# Nanobody mutations against a phage tail assembly chaperone

The target is a phage tail assembly chaperone protein, or possibly one domain of it: MRFEVIEGSREWTEPAWRNTNSLQASILVEDVEAEARRRLRSCKLNEWRTREFITGQPMPDDIRHFAMQVEFAAVAIARLSPIPDDFDSDVYWPRMLGR

The starting design is a nanobody of 117 residues: QVQLVESGGGLVQSGDSLRLSCTASGRTIEDLTMGWYRQAPGKRRELVADIFGEDQTYYADSVKGRFTISRDNTKDTVYLQMNSLKPEDTAVYYCNAKDFREGAEYWGKGTQVTVSS

Numbering runs sequentially along each chain and follows no antibody scheme. All structures and outcomes here are predicted, and none is measured.

The nanobody sits mainly against a target helix. From CDR2, Tyr58 hydrogen-bonds to the backbone of target Asp61, Asp50 hydrogen-bonds to target His65, and Phe52 rests on target Met68 and Phe72. Thr33 in CDR1 hydrogen-bonds to target Gln69. From CDR3, Phe100 lies among target Gln69, Phe72, Ala73, Tyr92, Trp93 and Pro94, while Arg101 meets target Ala76 and Leu80.

Each step mutates the template, meaning the best design so far, and is compared with it. The mutated residue is always the binder's.

1. Phe52 to Met ranks lower than the template. The CDR2 ring lies against target Met68 and Phe72, whereas the methionine variant cannot be placed reliably. A flexible chain, though hydrophobic, probably substitutes poorly for a flat ring here.

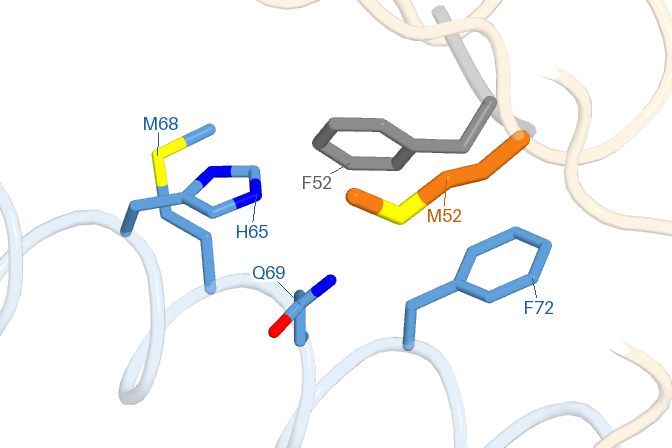
Phe52 to Met near target His65, Met68, Gln69 and Phe72, with the old side chain gray, the new one orange and target residues blue. These views use one predicted model apiece and draw its polar contacts as dashes; some don't hold up in repeat predictions, and the text doesn't count them.

2. Arg101 to Gln is expected to hurt badly. Arginine in CDR3 lies along target Ala76 and Leu80, and with glutamine no dependable pose emerges. Arginine's long hydrocarbon stem may provide nonpolar cover that the shorter amide cannot.

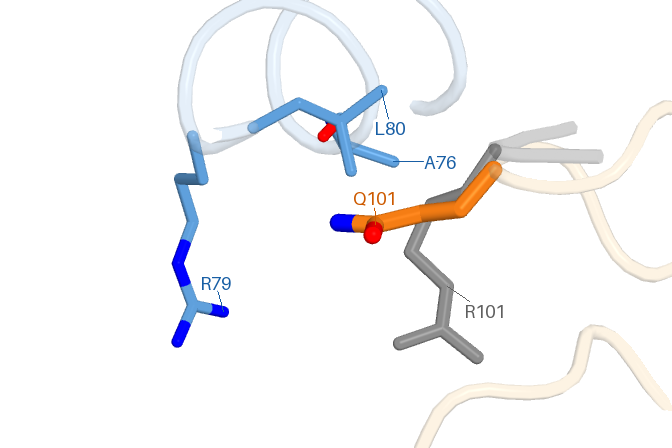
Arg101 to Gln, laid onto the template's pose, with target Ala76, Arg79 and Leu80.

3. With Phe52 to Tyr, the modelled interface deteriorates sharply. Only a hydroxyl is added to the ring that meets target Met68 and Phe72, yet the binder's placement becomes uncertain. Together with methionine, this suggests that the site needs both phenylalanine's shape and its nonpolar edge.

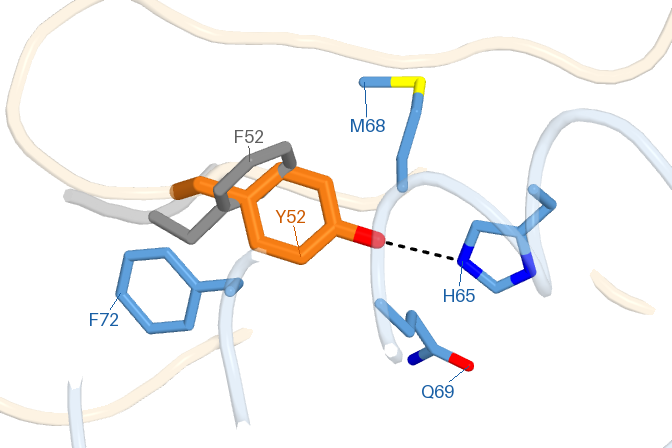
Phe52 to Tyr beside target His65, Met68, Gln69 and Phe72.

4. Tyr58 to Phe scores far above the template. Tyrosine in CDR2 touches target His65 and hydrogen-bonds to the backbone of target Asp61. Phenylalanine gives up that bond but contacts target Asp61, Arg64, His65 and Met68, and the two chains' Asp61 residues also come into contact. Losing the hydroxyl apparently lets the ring settle more broadly on the helix. Phe58 enters the template.

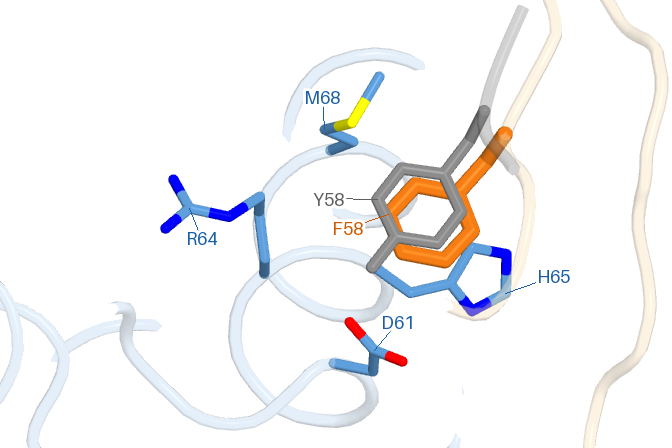
Tyr58 to Phe with target Asp61, Arg64, His65 and Met68.

5. Arg101 to Gln, now alongside Phe58, ranks far lower. Arginine's contacts with target Ala76 and Leu80 again give way to an unresolved pose. The gain in CDR2 does not appear to compensate for this change in CDR3.

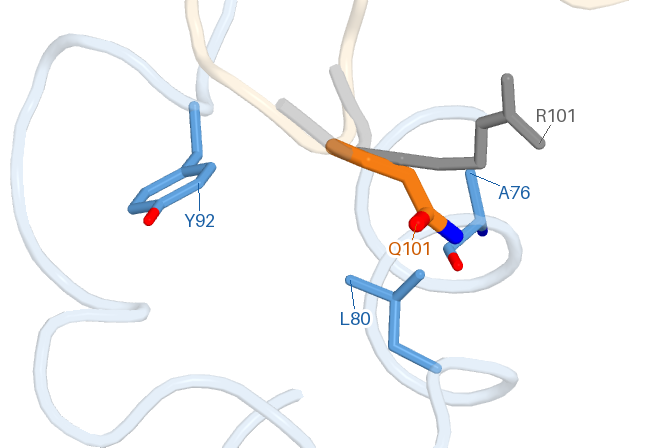
Arg101 to Gln, overlaid on the template's pose, near target Ala76, Leu80 and Tyr92.

6. Asp50 to Ser improves the modelled interface. Both side chains touch and hydrogen-bond to target His65, but serine does so without bringing a charge into the interface, which may be the advantage. Relative to the template, binder Thr33 also gains a hydrogen bond and packing with target Gln69, and binder Phe52 gains contact with target Met68. Ser50 joins Phe58 in the template.

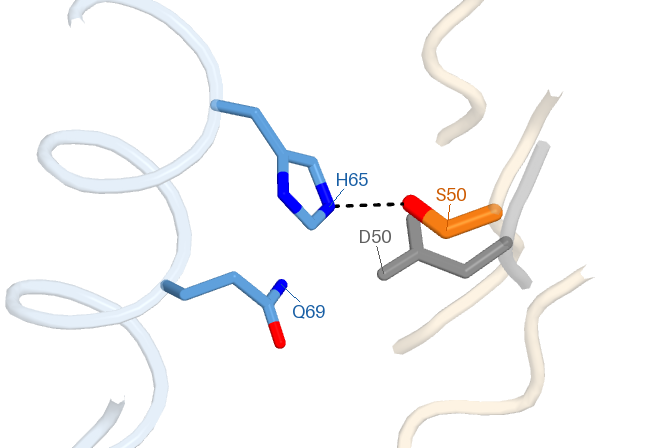
Asp50 to Ser with target His65 and Gln69.

7. Met34 to Val leaves the ranking about level. Neither side chain at this CDR1 position makes lasting contact with the target. Binder Gln56 loses its contact with target Met68, at no evident cost. The template keeps Met34.

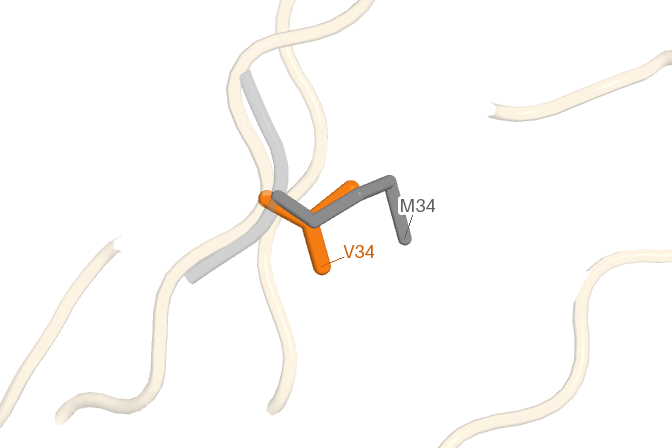
Met34 to Val, with no target residue close enough to draw.

8. Arg101 to Gln, with Phe58 and Ser50 both present, scores far below the template. The binder takes a different pose, in which glutamine meets target Arg37 and Leu40 instead of Ala76 and Leu80. The same result in each background suggests that arginine helps fix the binder at its site.

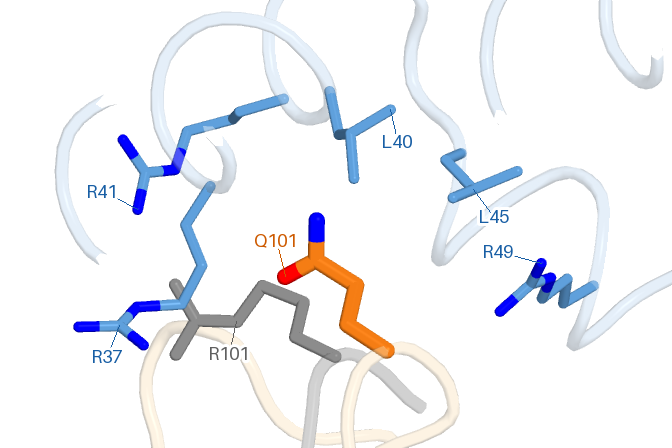
Arg101 to Gln, with the old binder laid onto the new pose, near target Arg37, Leu40, Arg41, Leu45 and Arg49.

9. Leu32 to Ala is expected to hurt. Either residue only grazes target Phe72, so the effect looks indirect. Binder Thr33 and Phe100 lose hold of target Gln69, while binder Phe52 picks up target His65 and Gln69. Binder Arg44 also approaches the like charge of target Arg99. Leucine may support the CDR1 shape that positions Thr33.

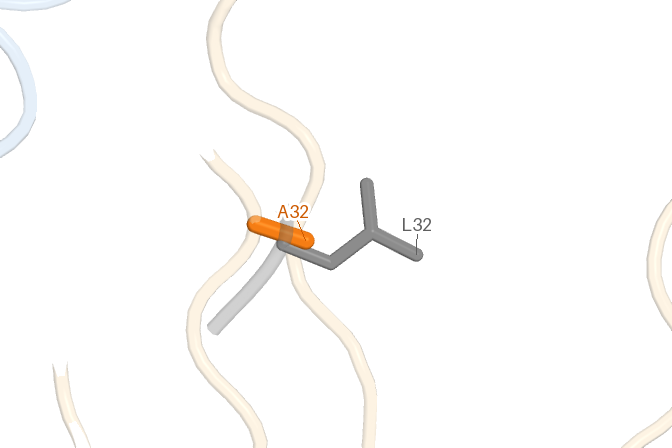
Leu32 to Ala, with no target residue within drawing range.

10. Glu54 to Asp ranks far below the template. The CDR2 glutamate has no regular target partner. Aspartate forms a salt bridge with target Arg51, but in a different pose, so the bridge is no addition to the existing interface. The contacts do not explain why so small a change moves the binder.

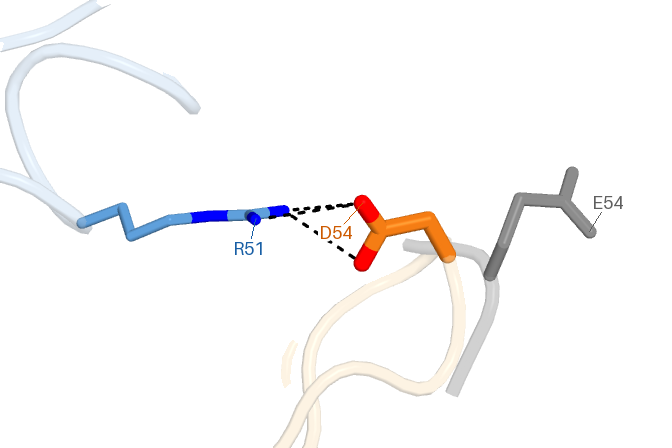
Glu54 to Asp near target Arg51, with the old binder superposed on the new pose.

11. Gly53 to Trp makes the modelled interface deteriorate severely. Glycine in CDR2 just brushes target Phe72, and the tryptophan variant finds no convincing placement. There may be no room for a side chain, or the loop may need backbone angles that favor glycine.

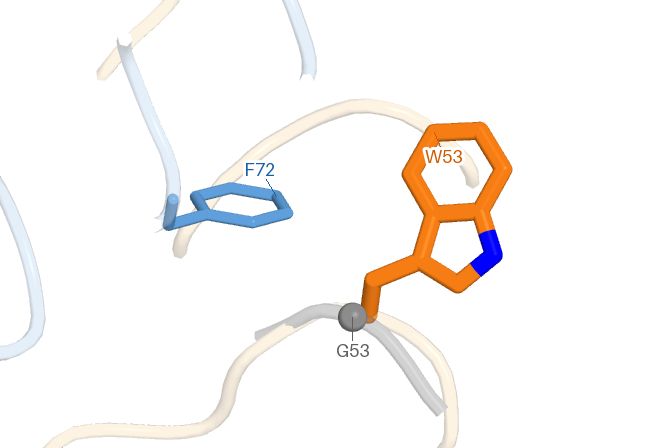
Gly53 to Trp, laid onto the template's pose, beside target Phe72.

12. Thr33 to Pro scores far below the template. Threonine touches and hydrogen-bonds to target Gln69, whereas proline contacts target Phe72 instead. Binder Phe52 gains contact with target His65 and Gln69. Proline cannot donate a hydrogen bond and also constrains the backbone, and either property could account for the loss.

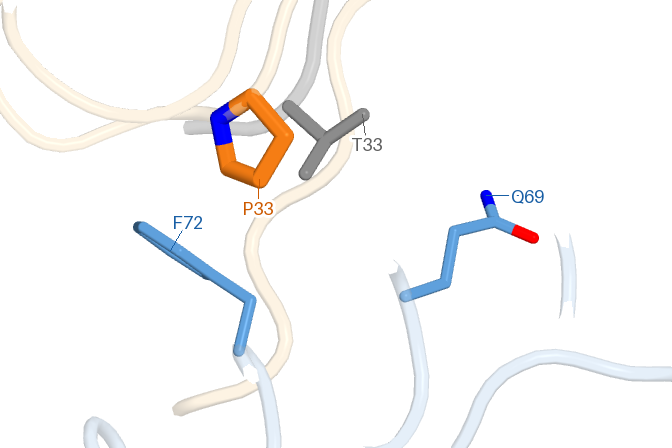
Thr33 to Pro with target Gln69 and Phe72.

13. Phe100 to Thr is expected to hurt greatly. The CDR3 ring spans target Gln69, Phe72, Ala73, Tyr92, Trp93 and Pro94, and of these threonine reaches only Ala73 and Tyr92. A small, partly polar side chain probably leaves this aromatic-rich pocket underfilled.

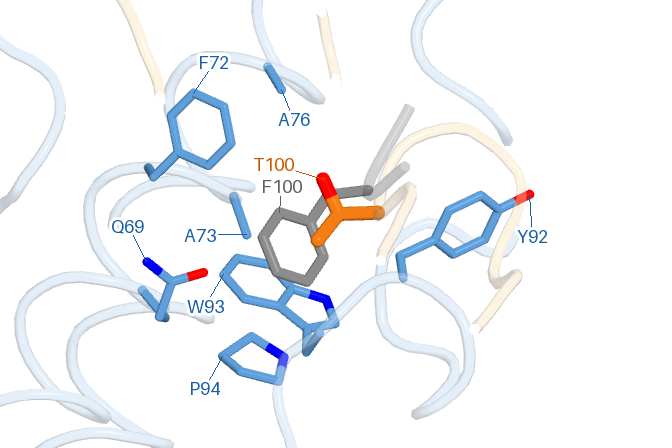
Phe100 to Thr among target Gln69, Phe72, Ala73, Ala76, Tyr92, Trp93 and Pro94.

14. Phe58 to Trp ranks much lower. Tryptophan keeps contact with target Asp61 and His65 and hydrogen-bonds to the Asp61 backbone, but loses target Arg64 and Met68. A new salt bridge from binder Lys64 to target Asp61 does not make up the difference. The pattern recalls tyrosine, suggesting that broad packing is worth more here than the backbone bond.

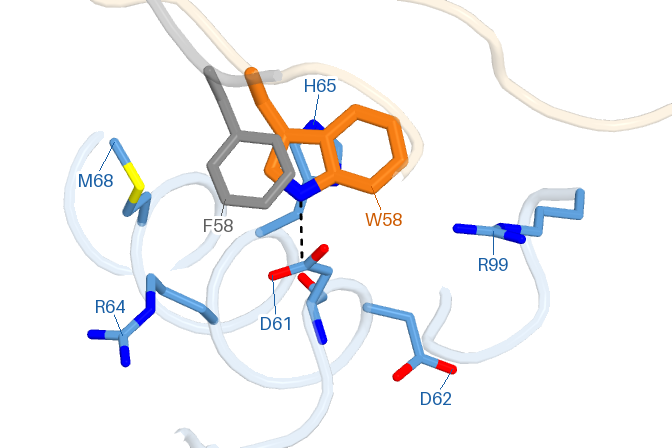
Phe58 to Trp with target Asp61, Asp62, Arg64, His65, Met68 and Arg99.

15. With Leu32 to Phe, the modelled interface deteriorates. Leucine's faint contact with target Phe72 disappears. As with alanine, binder Thr33 and Phe100 let go of target Gln69, and binder Phe52 gains target His65 and Gln69. Since smaller and larger residues have similar effects, leucine's size seems to suit the loop.

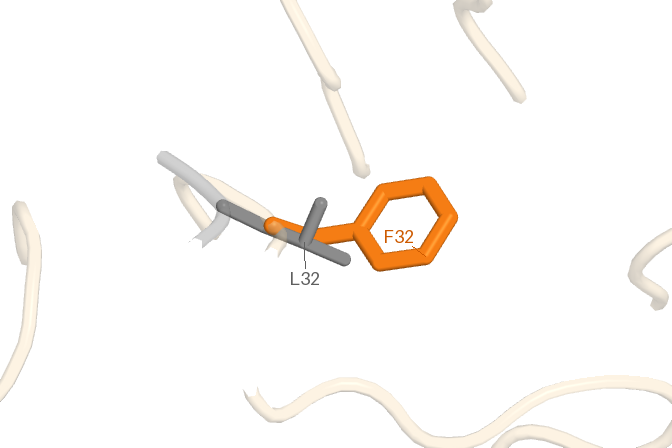
Leu32 to Phe, with no target residue near enough to show.

16. Phe58 to Ser scores far below the template. Without the ring that covers target Asp61, Arg64, His65 and Met68, the binder has no well-defined position. Serine is presumably too small for this patch, which phenylalanine fits best among the residues tried.

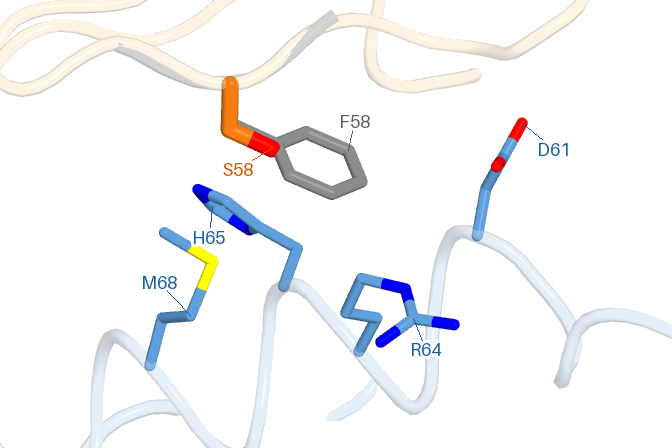
Phe58 to Ser, overlaid on the template's pose, with target Asp61, Arg64, His65 and Met68.

17. Tyr59 to Trp is expected to hurt considerably. The CDR2 tyrosine only skims target Asp61, and tryptophan has no persistent target contact. However, binder Thr33 loses its bond and packing with target Gln69, and binder Ser50 loses its packing with target His65. The larger ring may disturb how the neighboring strands meet the helix.

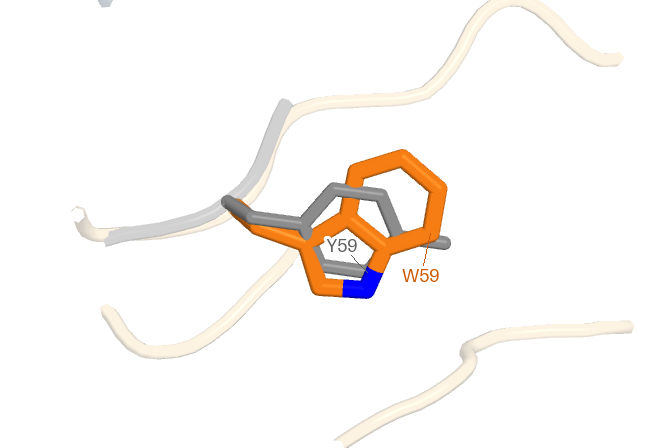
Tyr59 to Trp, with no target residue close enough to appear.

18. Glu105 to Met ranks far lower than the template. The CDR3 glutamate forms a salt bridge with target Arg95. Methionine cannot, and it touches target Ala76 in a shifted pose. The charge pair likely helps keep the binder aligned.

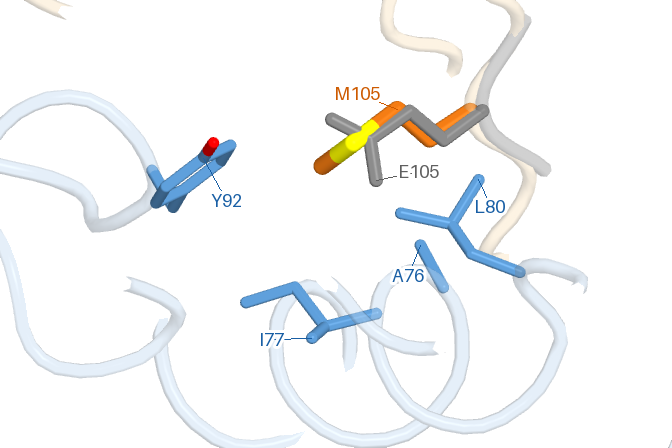
Glu105 to Met, with the old binder laid onto the new pose, near target Ala76, Ile77, Leu80 and Tyr92.

19. Gly53 to Asp causes a large deterioration of the modelled interface. Glycine's light touch on target Phe72 goes, and aspartate finds no stable partner. Binder Thr33 loses target Gln69 and binder Phe100 loses target Tyr92, despite gains elsewhere that include a salt bridge from binder Asp61 to target Arg64. As with tryptophan, limited space or a backbone preference for glycine is a plausible cause.

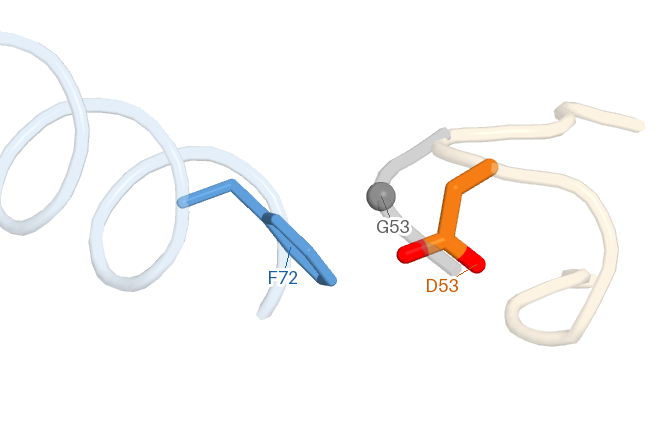
Gly53 to Asp beside target Phe72.

The best design overall is the template from step 6, which carries Tyr58 to Phe and Asp50 to Ser. It ranks far above the start, and its predicted interface is moderately confident.

Its sequence is: QVQLVESGGGLVQSGDSLRLSCTASGRTIEDLTMGWYRQAPGKRRELVASIFGEDQTFYADSVKGRFTISRDNTKDTVYLQMNSLKPEDTAVYYCNAKDFREGAEYWGKGTQVTVSS

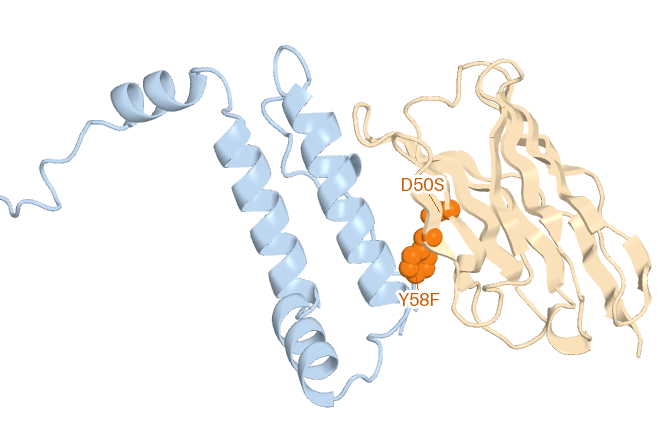
The whole final complex, with the target pale blue, the binder pale orange and the side chains that differ from the start as orange spheres.

For this target, the predictions favor phenylalanine at three binder positions: 58 across target Asp61, Arg64, His65 and Met68; 52 against target Met68 and Phe72; and 100 in the pocket between the helix and target Tyr92, Trp93 and Pro94. Between these rings they favor small, neutral hydrogen-bonding residues, with Ser50 facing target His65 and Thr33 facing target Gln69. In CDR3 they favor the long side chain of Arg101 along target Ala76 and Leu80, and the acidic Glu105 opposite target Arg95.

The predictions disfavor rings with polar groups at binder positions 52 and 58, nonaromatic replacements for the three phenylalanines, and proline at 33. They also favor keeping binder Leu32, Gly53, Glu54 and Tyr59, where the tested mutations are expected to hurt even though these residues make little or no direct contact.